Engineer: The target is a TssQ family T6SS-associated lipoprotein from Ottowia, possibly one domain of it: MYAEGLRLYRAGRYDEAIARFAAVQAPTALRVQALKHTAFSYCVTNRLPSCQRAFQDALALAPGFRLSKAERGHPVWGPVFDKALLQSQPARRRR

The starting binder is a nanobody: EVQLVESGGGLVQAGGSLRLSCVASGITKSLKNAAWYRQPPGNERDWVATISLSRIYYADSVKGRFTVSRDNAKNTLYLQMNSLEPEDTATYYCWDFTLEIWGQGTLVTVSS

A model of the two together, with the target as the first chain:
């Protein structure tokens, strides 16, 4: 399921990739990668709330999950990831 | 196997222009979600511009001077650089966010 989702993503078939990634539930490391690419697919197709939710789900499973430098440079999903990361920080007291 | 190849770098005087190309081999639908980055000598790789499907984004430092375009038939991403300044000196790389690969880079040197 993950490998097929990734092939669809790399072919630019984002909606089909999202459907395949949704079936990836284990192991946790693959689930996180599936959620990352789900977020990328939503963000590149301008579905920002869904993009943010997928990043939040990835961070809930793996609080240390981060985008690489190249990935963070994307002007759409980079800021969306930063928002999801900020909202996932339980140690924040105020704001 | 898919590769990105940049070309068009060289030595140019300040105020000059260059046009960089990034060609994707073997796949006809790449470079639709892609970026130009640059790495000045001794510095980190910095974002320059992104094309995301039909939207184009620029770093503030290059707005009005650099233009990104894509030729779908040639599977090629372009960076037109005008009014070049010495601080534009860097190795320029293309990155495809969908394919998740870098090109090899092309060196641009702007002399005063």

How does it sit?

Analyst: All structures and binding changes here are computed, with none measured in the lab. Numbering is sequential along each chain, without an antibody scheme. The binder's CDR3 reaches target Tyr9, Arg10 and the stretch from Ala70 to Trp77. CDR2 covers target Val44, Pro75 and Val76, while Asn33 in CDR1 hydrogen-bonds to target His74. Framework residues meet target Ala70 and Pro75.

Engineer: Call the best design so far the parent. The first trial is T50N in CDR2, where threonine rests on target Pro75. Would that make a poorer binder?

Analyst: Yes, a far poorer one is predicted. No reliable pose emerges. Asparagine may be too polar for a spot against the proline ring.

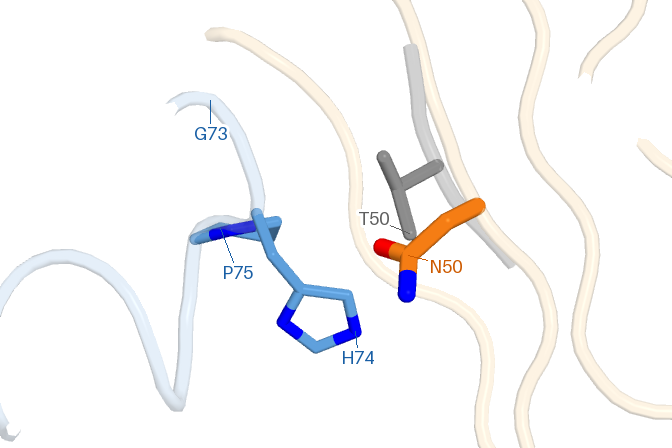
T50N beside target Gly73, His74 and Pro75, with the old side chain gray, the new one orange and target residues blue. Throughout, dashed lines are the polar contacts of just the one model drawn; the text follows the consensus of the predictions, so the two can differ.

Engineer: Tyr57 in CDR2 lies against target Pro75 and Val76. Does Y57L strengthen or weaken the complex?

Analyst: Neither, as modelled, so tyrosine stays. Leucine reaches only the proline. Binder Trp47 and Leu53 lose their packing on target Pro75 and Val44, while binder Tyr37 settles against target Ala70, perhaps compensating.

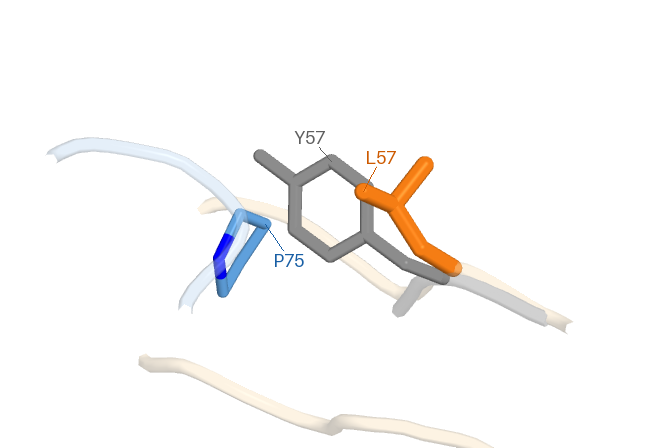
Y57L near target Pro75, with the old binder laid onto the new pose.

Engineer: Ser52 in CDR2 grazes target Val44 and His74. Is the S52L variant stronger or weaker than the parent?

Analyst: Neither; it is predicted to bind equivalently and is not kept. Leucine packs against both residues and target Val76, but binder Leu53 loses target Val44, possibly cancelling the gain.

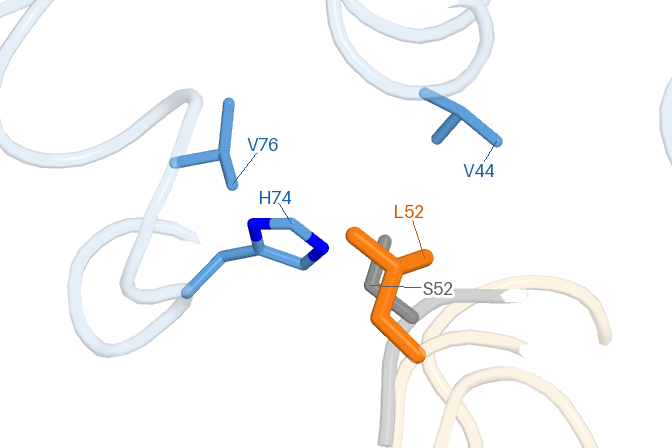
S52L with target Val44, His74 and Val76.

Engineer: In CDR1, Lys32 has no steady contact, while Asn33 meets target Val44 and hydrogen-bonds to target His74. In what direction, if any, would K32L with N33D move binding?

Analyst: Downward, in the prediction. The pose becomes uncertain. A partly buried aspartate charge could be costly, but the two substitutions cannot be separated here.

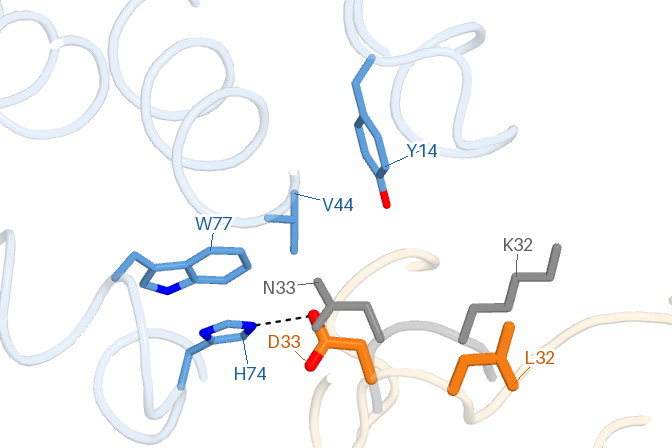
N33D and K32L with target Tyr14, Val44, His74 and Trp77.

Engineer: In CDR3, Trp95 covers target Ala70, and Thr98 leans on target Arg10 and hydrogen-bonds to target Tyr14. Suppose W95L and T98L were present. Would binding be poorer?

Analyst: Yes, much poorer by the computation. The binder has no dependable placement. Losing the broad indole, the hydroxyl or both could be responsible.

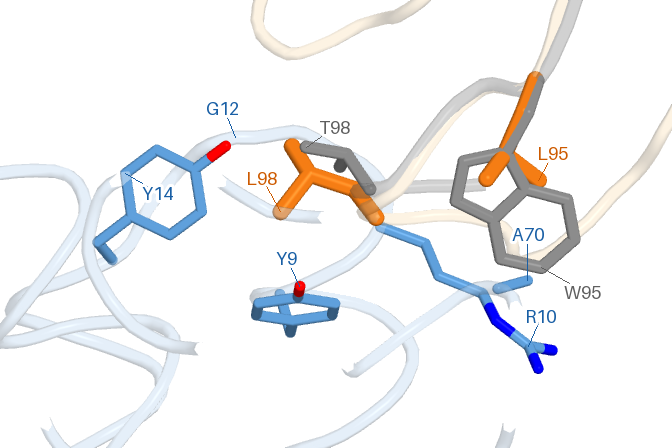
T98L and W95L laid onto the parent's pose, near target Tyr9, Arg10, Tyr14 and Ala70.

Engineer: Binder Tyr57 contacts target Pro75 and Val76. Phe97 in CDR3 nestles against target Gly73, His74 and Trp77, with a backbone hydrogen bond to target Tyr9. Does Y57F with F97M strengthen or weaken the complex?

Analyst: It greatly weakens the modelled complex, leaving no trustworthy pose. Since position 57 tolerates leucine, losing the ring at 97 is the likelier cause, though that is not isolated.

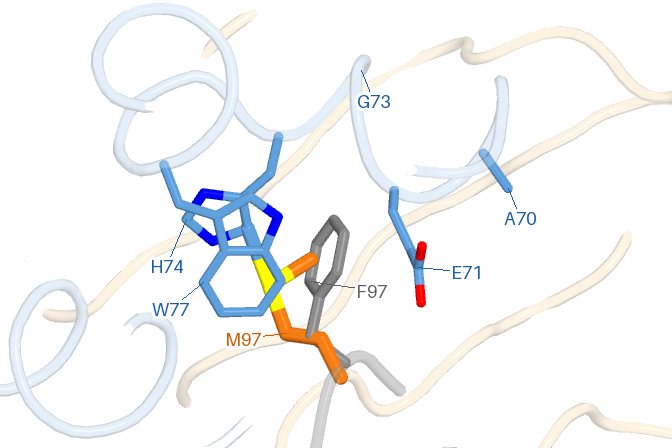
F97M among target Ala70, Glu71, Gly73, His74 and Trp77.

Engineer: Leu99 in CDR3 only brushes target Arg10. Which better describes L99Y, a stronger binder or a weaker one?

Analyst: A stronger predicted binder, and it becomes the parent. Tyrosine packs against target Arg10, plausibly because an aromatic face suits arginine's flat, charged group. Binder Glu100 switches its salt bridge from target Arg10 to Lys36, and binder Phe97 and Thr98 lose their hydrogen bonds to target Tyr9 and Tyr14.

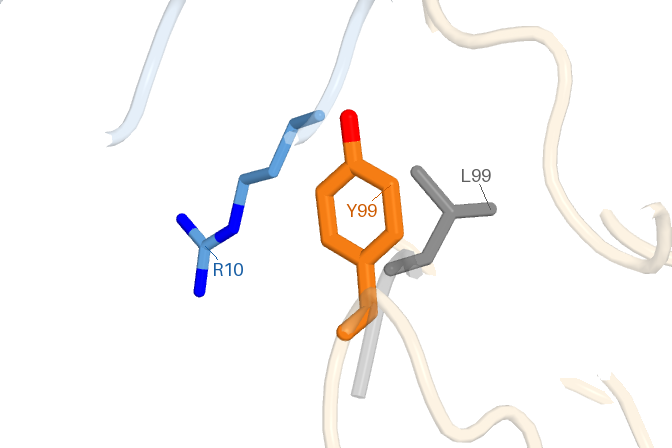
L99Y beside target Arg10.

Engineer: Binder Phe97 now sits against target Glu71, Gly73, His74 and Trp77. Which way, if any, would F97R move binding?

Analyst: Sharply downward, as computed, with no convincing pose. Despite the nearby glutamate, this site probably needs a ring more than a flexible, charged chain.

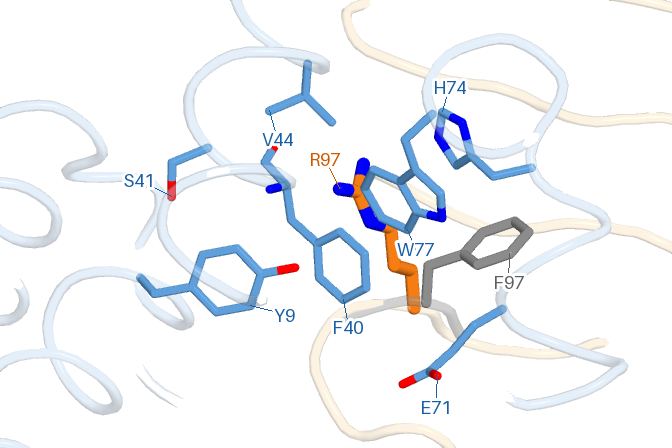
F97R laid onto the parent's pose, near target Tyr9, Phe40, Val44, Glu71, His74 and Trp77.

Engineer: Binder Lys32 still lacks a steady partner, and binder Phe97 has those same contacts. Suppose K32R and F97Y were present. Would this be a poorer binder?

Analyst: No, a better one is predicted, and both carry forward. Tyrosine keeps a ring against target Glu71, His74 and Trp77, arginine skims target Ala11 and Gly12, and binder Asn33 gains packing with target Trp77. Neither substitution can take the credit alone.

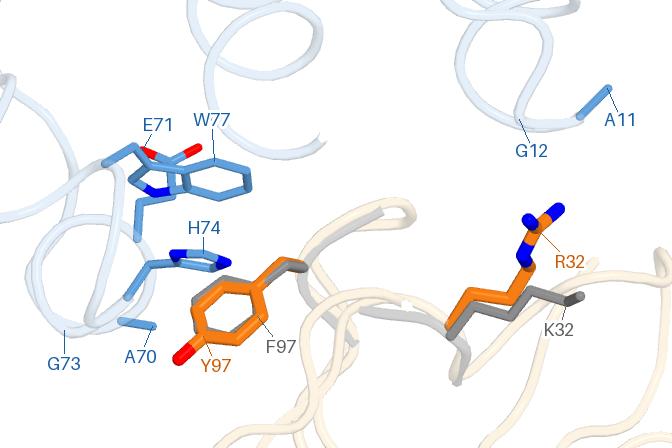
F97Y and K32R with target Ala11, Gly12, Glu71, His74 and Trp77.

Engineer: Does Y97D, replacing that ring against target Glu71, His74 and Trp77, strengthen or weaken the complex?

Analyst: It is expected to weaken it severely. No clear pose remains. Aspartate removes the aromatic surface and would bring negative charge near target Glu71, both likely penalties.

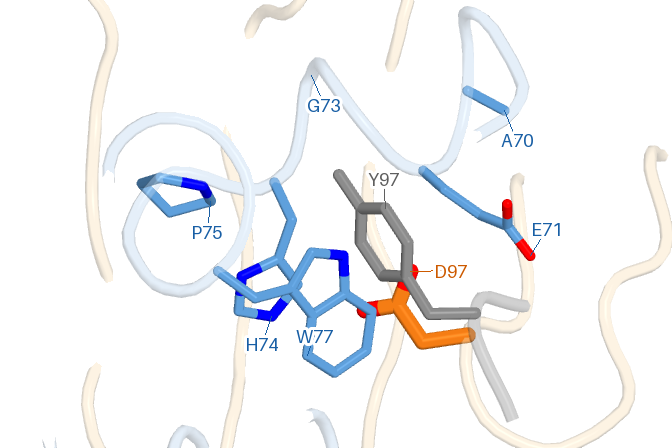
Y97D among target Glu71, Gly73, His74 and Trp77.

Engineer: Binder Asn33 hydrogen-bonds to target His74 and touches target Trp77, both also contacted by binder Tyr97. Is N33V with Y97F stronger or weaker than the parent?

Analyst: Neither; predicted binding is equivalent, so the parent stands. Valine makes only glancing contacts, while phenylalanine keeps the ring's partners and adds target Gly73. Binder Ser52 picks up a hydrogen bond to target His74, perhaps replacing the lost one.

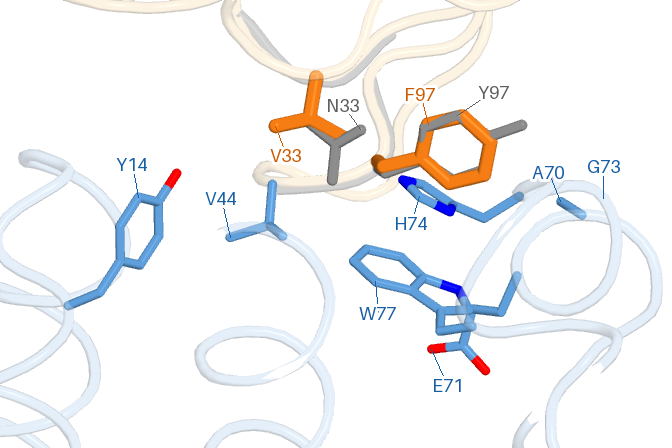
Y97F and N33V with target Tyr14, Val44, Glu71, Gly73, His74 and Trp77.

Engineer: Binder Trp95 lies over target Ala70. In what direction, if any, would W95V move binding?

Analyst: Downward, in the model. Valine makes no lasting contact, and is presumably too short to span the gap that tryptophan fills.

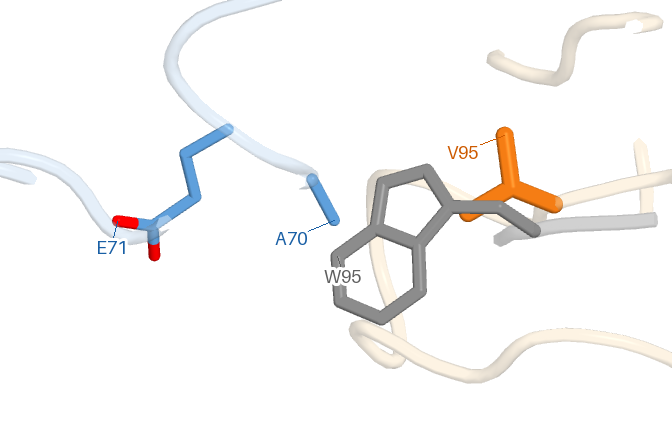
W95V near target Ala70 and Glu71.

Engineer: Suppose Y57M and Y97T replaced the binder's rings against target Pro75 and Val76 and against target Glu71, His74 and Trp77. Would binding be poorer?

Analyst: Yes, predicted binding is far poorer, and the pose is unresolved. This fits a need for an aromatic residue at 97, although the methionine may contribute.

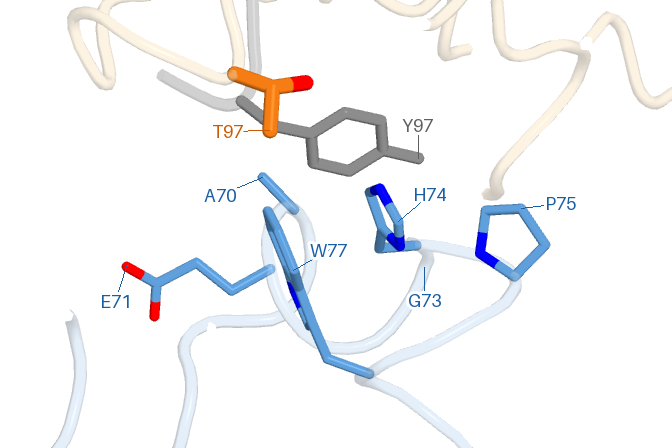
Y97T among target Glu71, Gly73, His74 and Trp77.

Engineer: In the current parent, Ser52 lightly touches target Val44 and His74. Does S52L strengthen or weaken this complex?

Analyst: It strengthens the predicted complex and is kept. Leucine lies against target Val44 and Val76, a likely hydrophobic match, although binder Asn33 and Leu53 lose packing with target Trp77 and Tyr14. Unlike in the earlier, neutral trial, binder Leu53 holds on to target Val44, which may explain the difference. A substitution's value can depend on its parent.

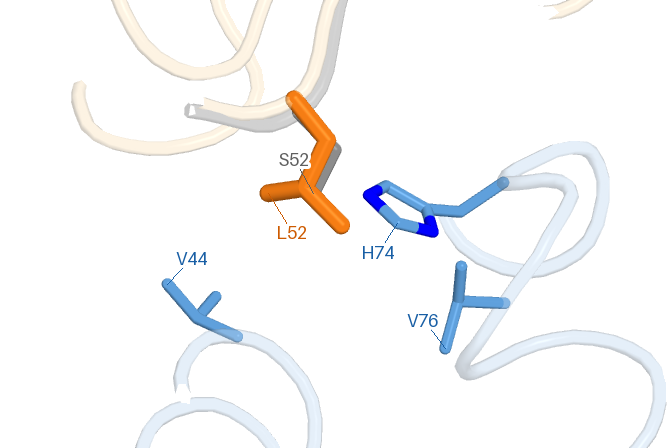
S52L beside target Val44, His74 and Val76.

Engineer: Ile56 in CDR2 has no stable contact, and binder Thr98 presses on target Tyr9 and Arg10. Is I56L with T98S a stronger binder or a weaker one?

Analyst: A weaker one, as computed. Leucine finds no partner, and serine merely grazes target Tyr9, Arg10 and Tyr14. Binder Leu52 gains target His74, but binder Asn33 loses its hydrogen bond there and binder Glu100 loses its salt bridge to target Lys36.

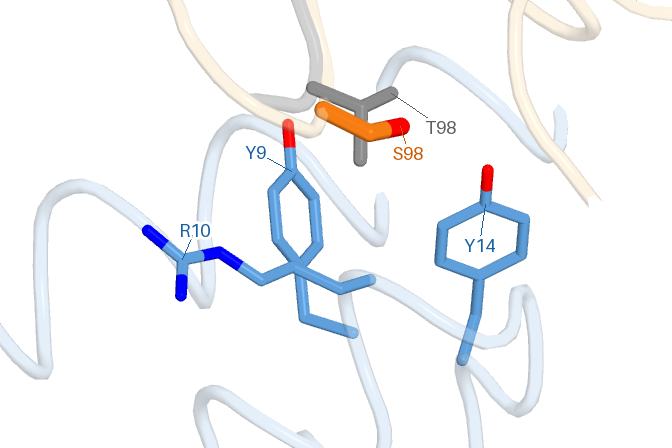
T98S with target Tyr9, Arg10 and Tyr14.

Engineer: Which way, if any, would T98S alone move binding, at that same contact with target Tyr9 and Arg10?

Analyst: Downward again in the prediction. Serine's contacts are faint, and binder Leu52 again gains target His74. The hydrogen bond and salt bridge survive, suggesting that packing by threonine's methyl group matters in itself.

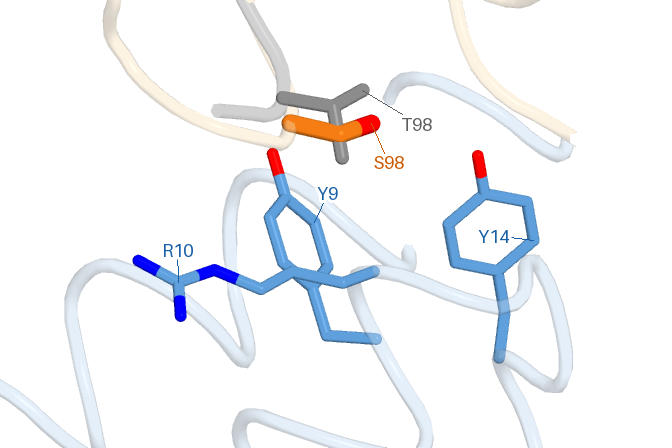
T98S beside target Tyr9, Arg10 and Tyr14.

Engineer: Suppose only I56L were present, where isoleucine has no regular partner. Would the binder be poorer?

Analyst: No, it is modelled as about as good, and isoleucine stays. Leucine also makes no steady contact, which points to T98S as the cause of the pair's decline.

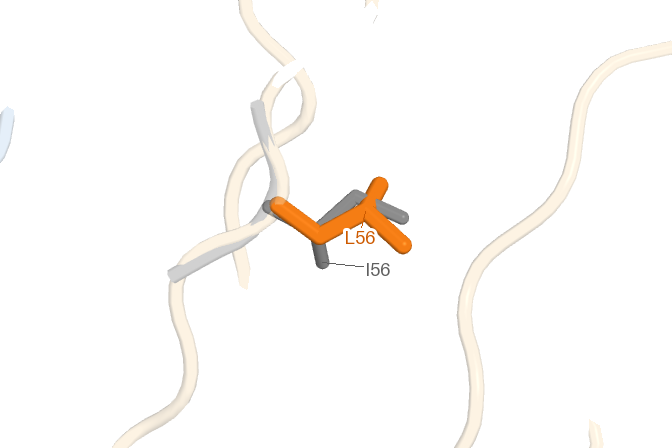
I56L, with no target residue close enough to be drawn.

Engineer: Lys29 in CDR1 just reaches target Ala11. Does K29F strengthen or weaken the complex?

Analyst: It is predicted to do neither and is not adopted. Phenylalanine only skims target Arg10, probably too peripheral a contact to matter.

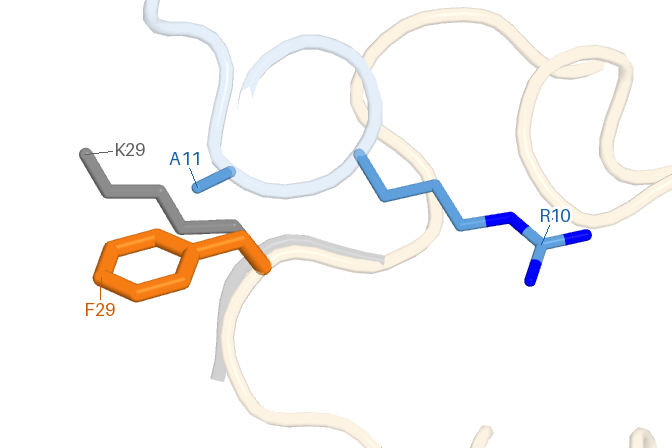
K29F near target Arg10 and Ala11.

Engineer: Leu53 in CDR2 rests on target Val44, and binder Thr98 on target Tyr9 and Arg10. Is L53N with T98S stronger or weaker than the parent?

Analyst: Weaker, by prediction. Asparagine loses steady contact and serine hardly engages. Binder Glu100 loses its bridge to target Lys36, though binder Tyr37 gains packing with target Ala70 and binder Tyr97 a backbone hydrogen bond to target Tyr9. T98S is unfavorable alone, so the share of L53N is unclear.

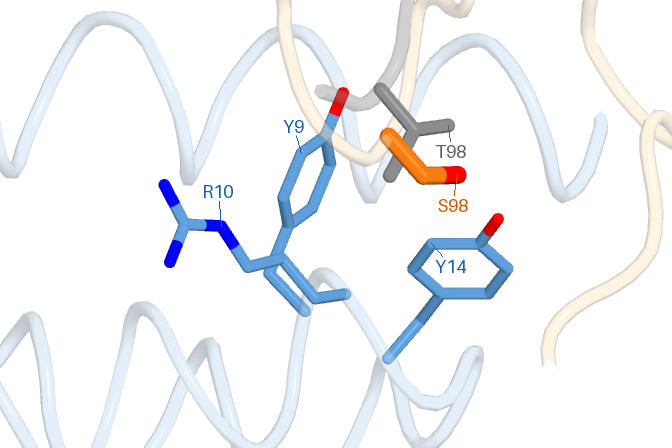
T98S near target Tyr9, Arg10 and Tyr14.

Engineer: Which design is best overall?

Analyst: The one carrying K32R, S52L, F97Y and L99Y: EVQLVESGGGLVQAGGSLRLSCVASGITKSLRNAAWYRQPPGNERDWVATILLSRIYYADSVKGRFTVSRDNAKNTLYLQMNSLEPEDTATYYCWDYTYEIWGQGTLVTVSS

It is predicted to bind far better than the start, with moderate confidence in its modelled interface.

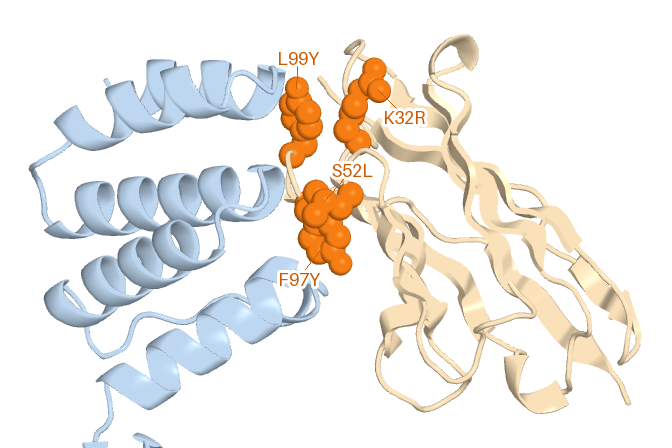
The final complex, with the target pale blue, the binder pale orange and side chains that differ from the start as orange spheres.

Engineer: What does this target want from a binder?

Analyst: The predictions favor an aromatic CDR3: tyrosine or phenylalanine at 97 against target His74 and Trp77, tryptophan at 95 over target Ala70, and tyrosine at 99 against target Arg10, with threonine at 98 meeting target Tyr9 and Arg10. In CDR2 they favor threonine at 50 on target Pro75 and, in the later parent, leucine at 52 against target Val44 and Val76.

Around these, binder Trp47, Leu53, Tyr57 and Trp102 add packing. Binder Asn33 and Tyr37 hydrogen-bond to target His74 and the backbone of target Ala70, and binder Glu44 and Glu100 pair with target Lys69 and Lys36. Binder positions 29, 56 and 57 each tolerate the single substitution tried.

The predictions argue against shrinking binder Trp95 or Thr98, against asparagine at 50 and against the K32L and N33D pair. Most consistently, they disfavor variants that give up the aromatic ring at 97.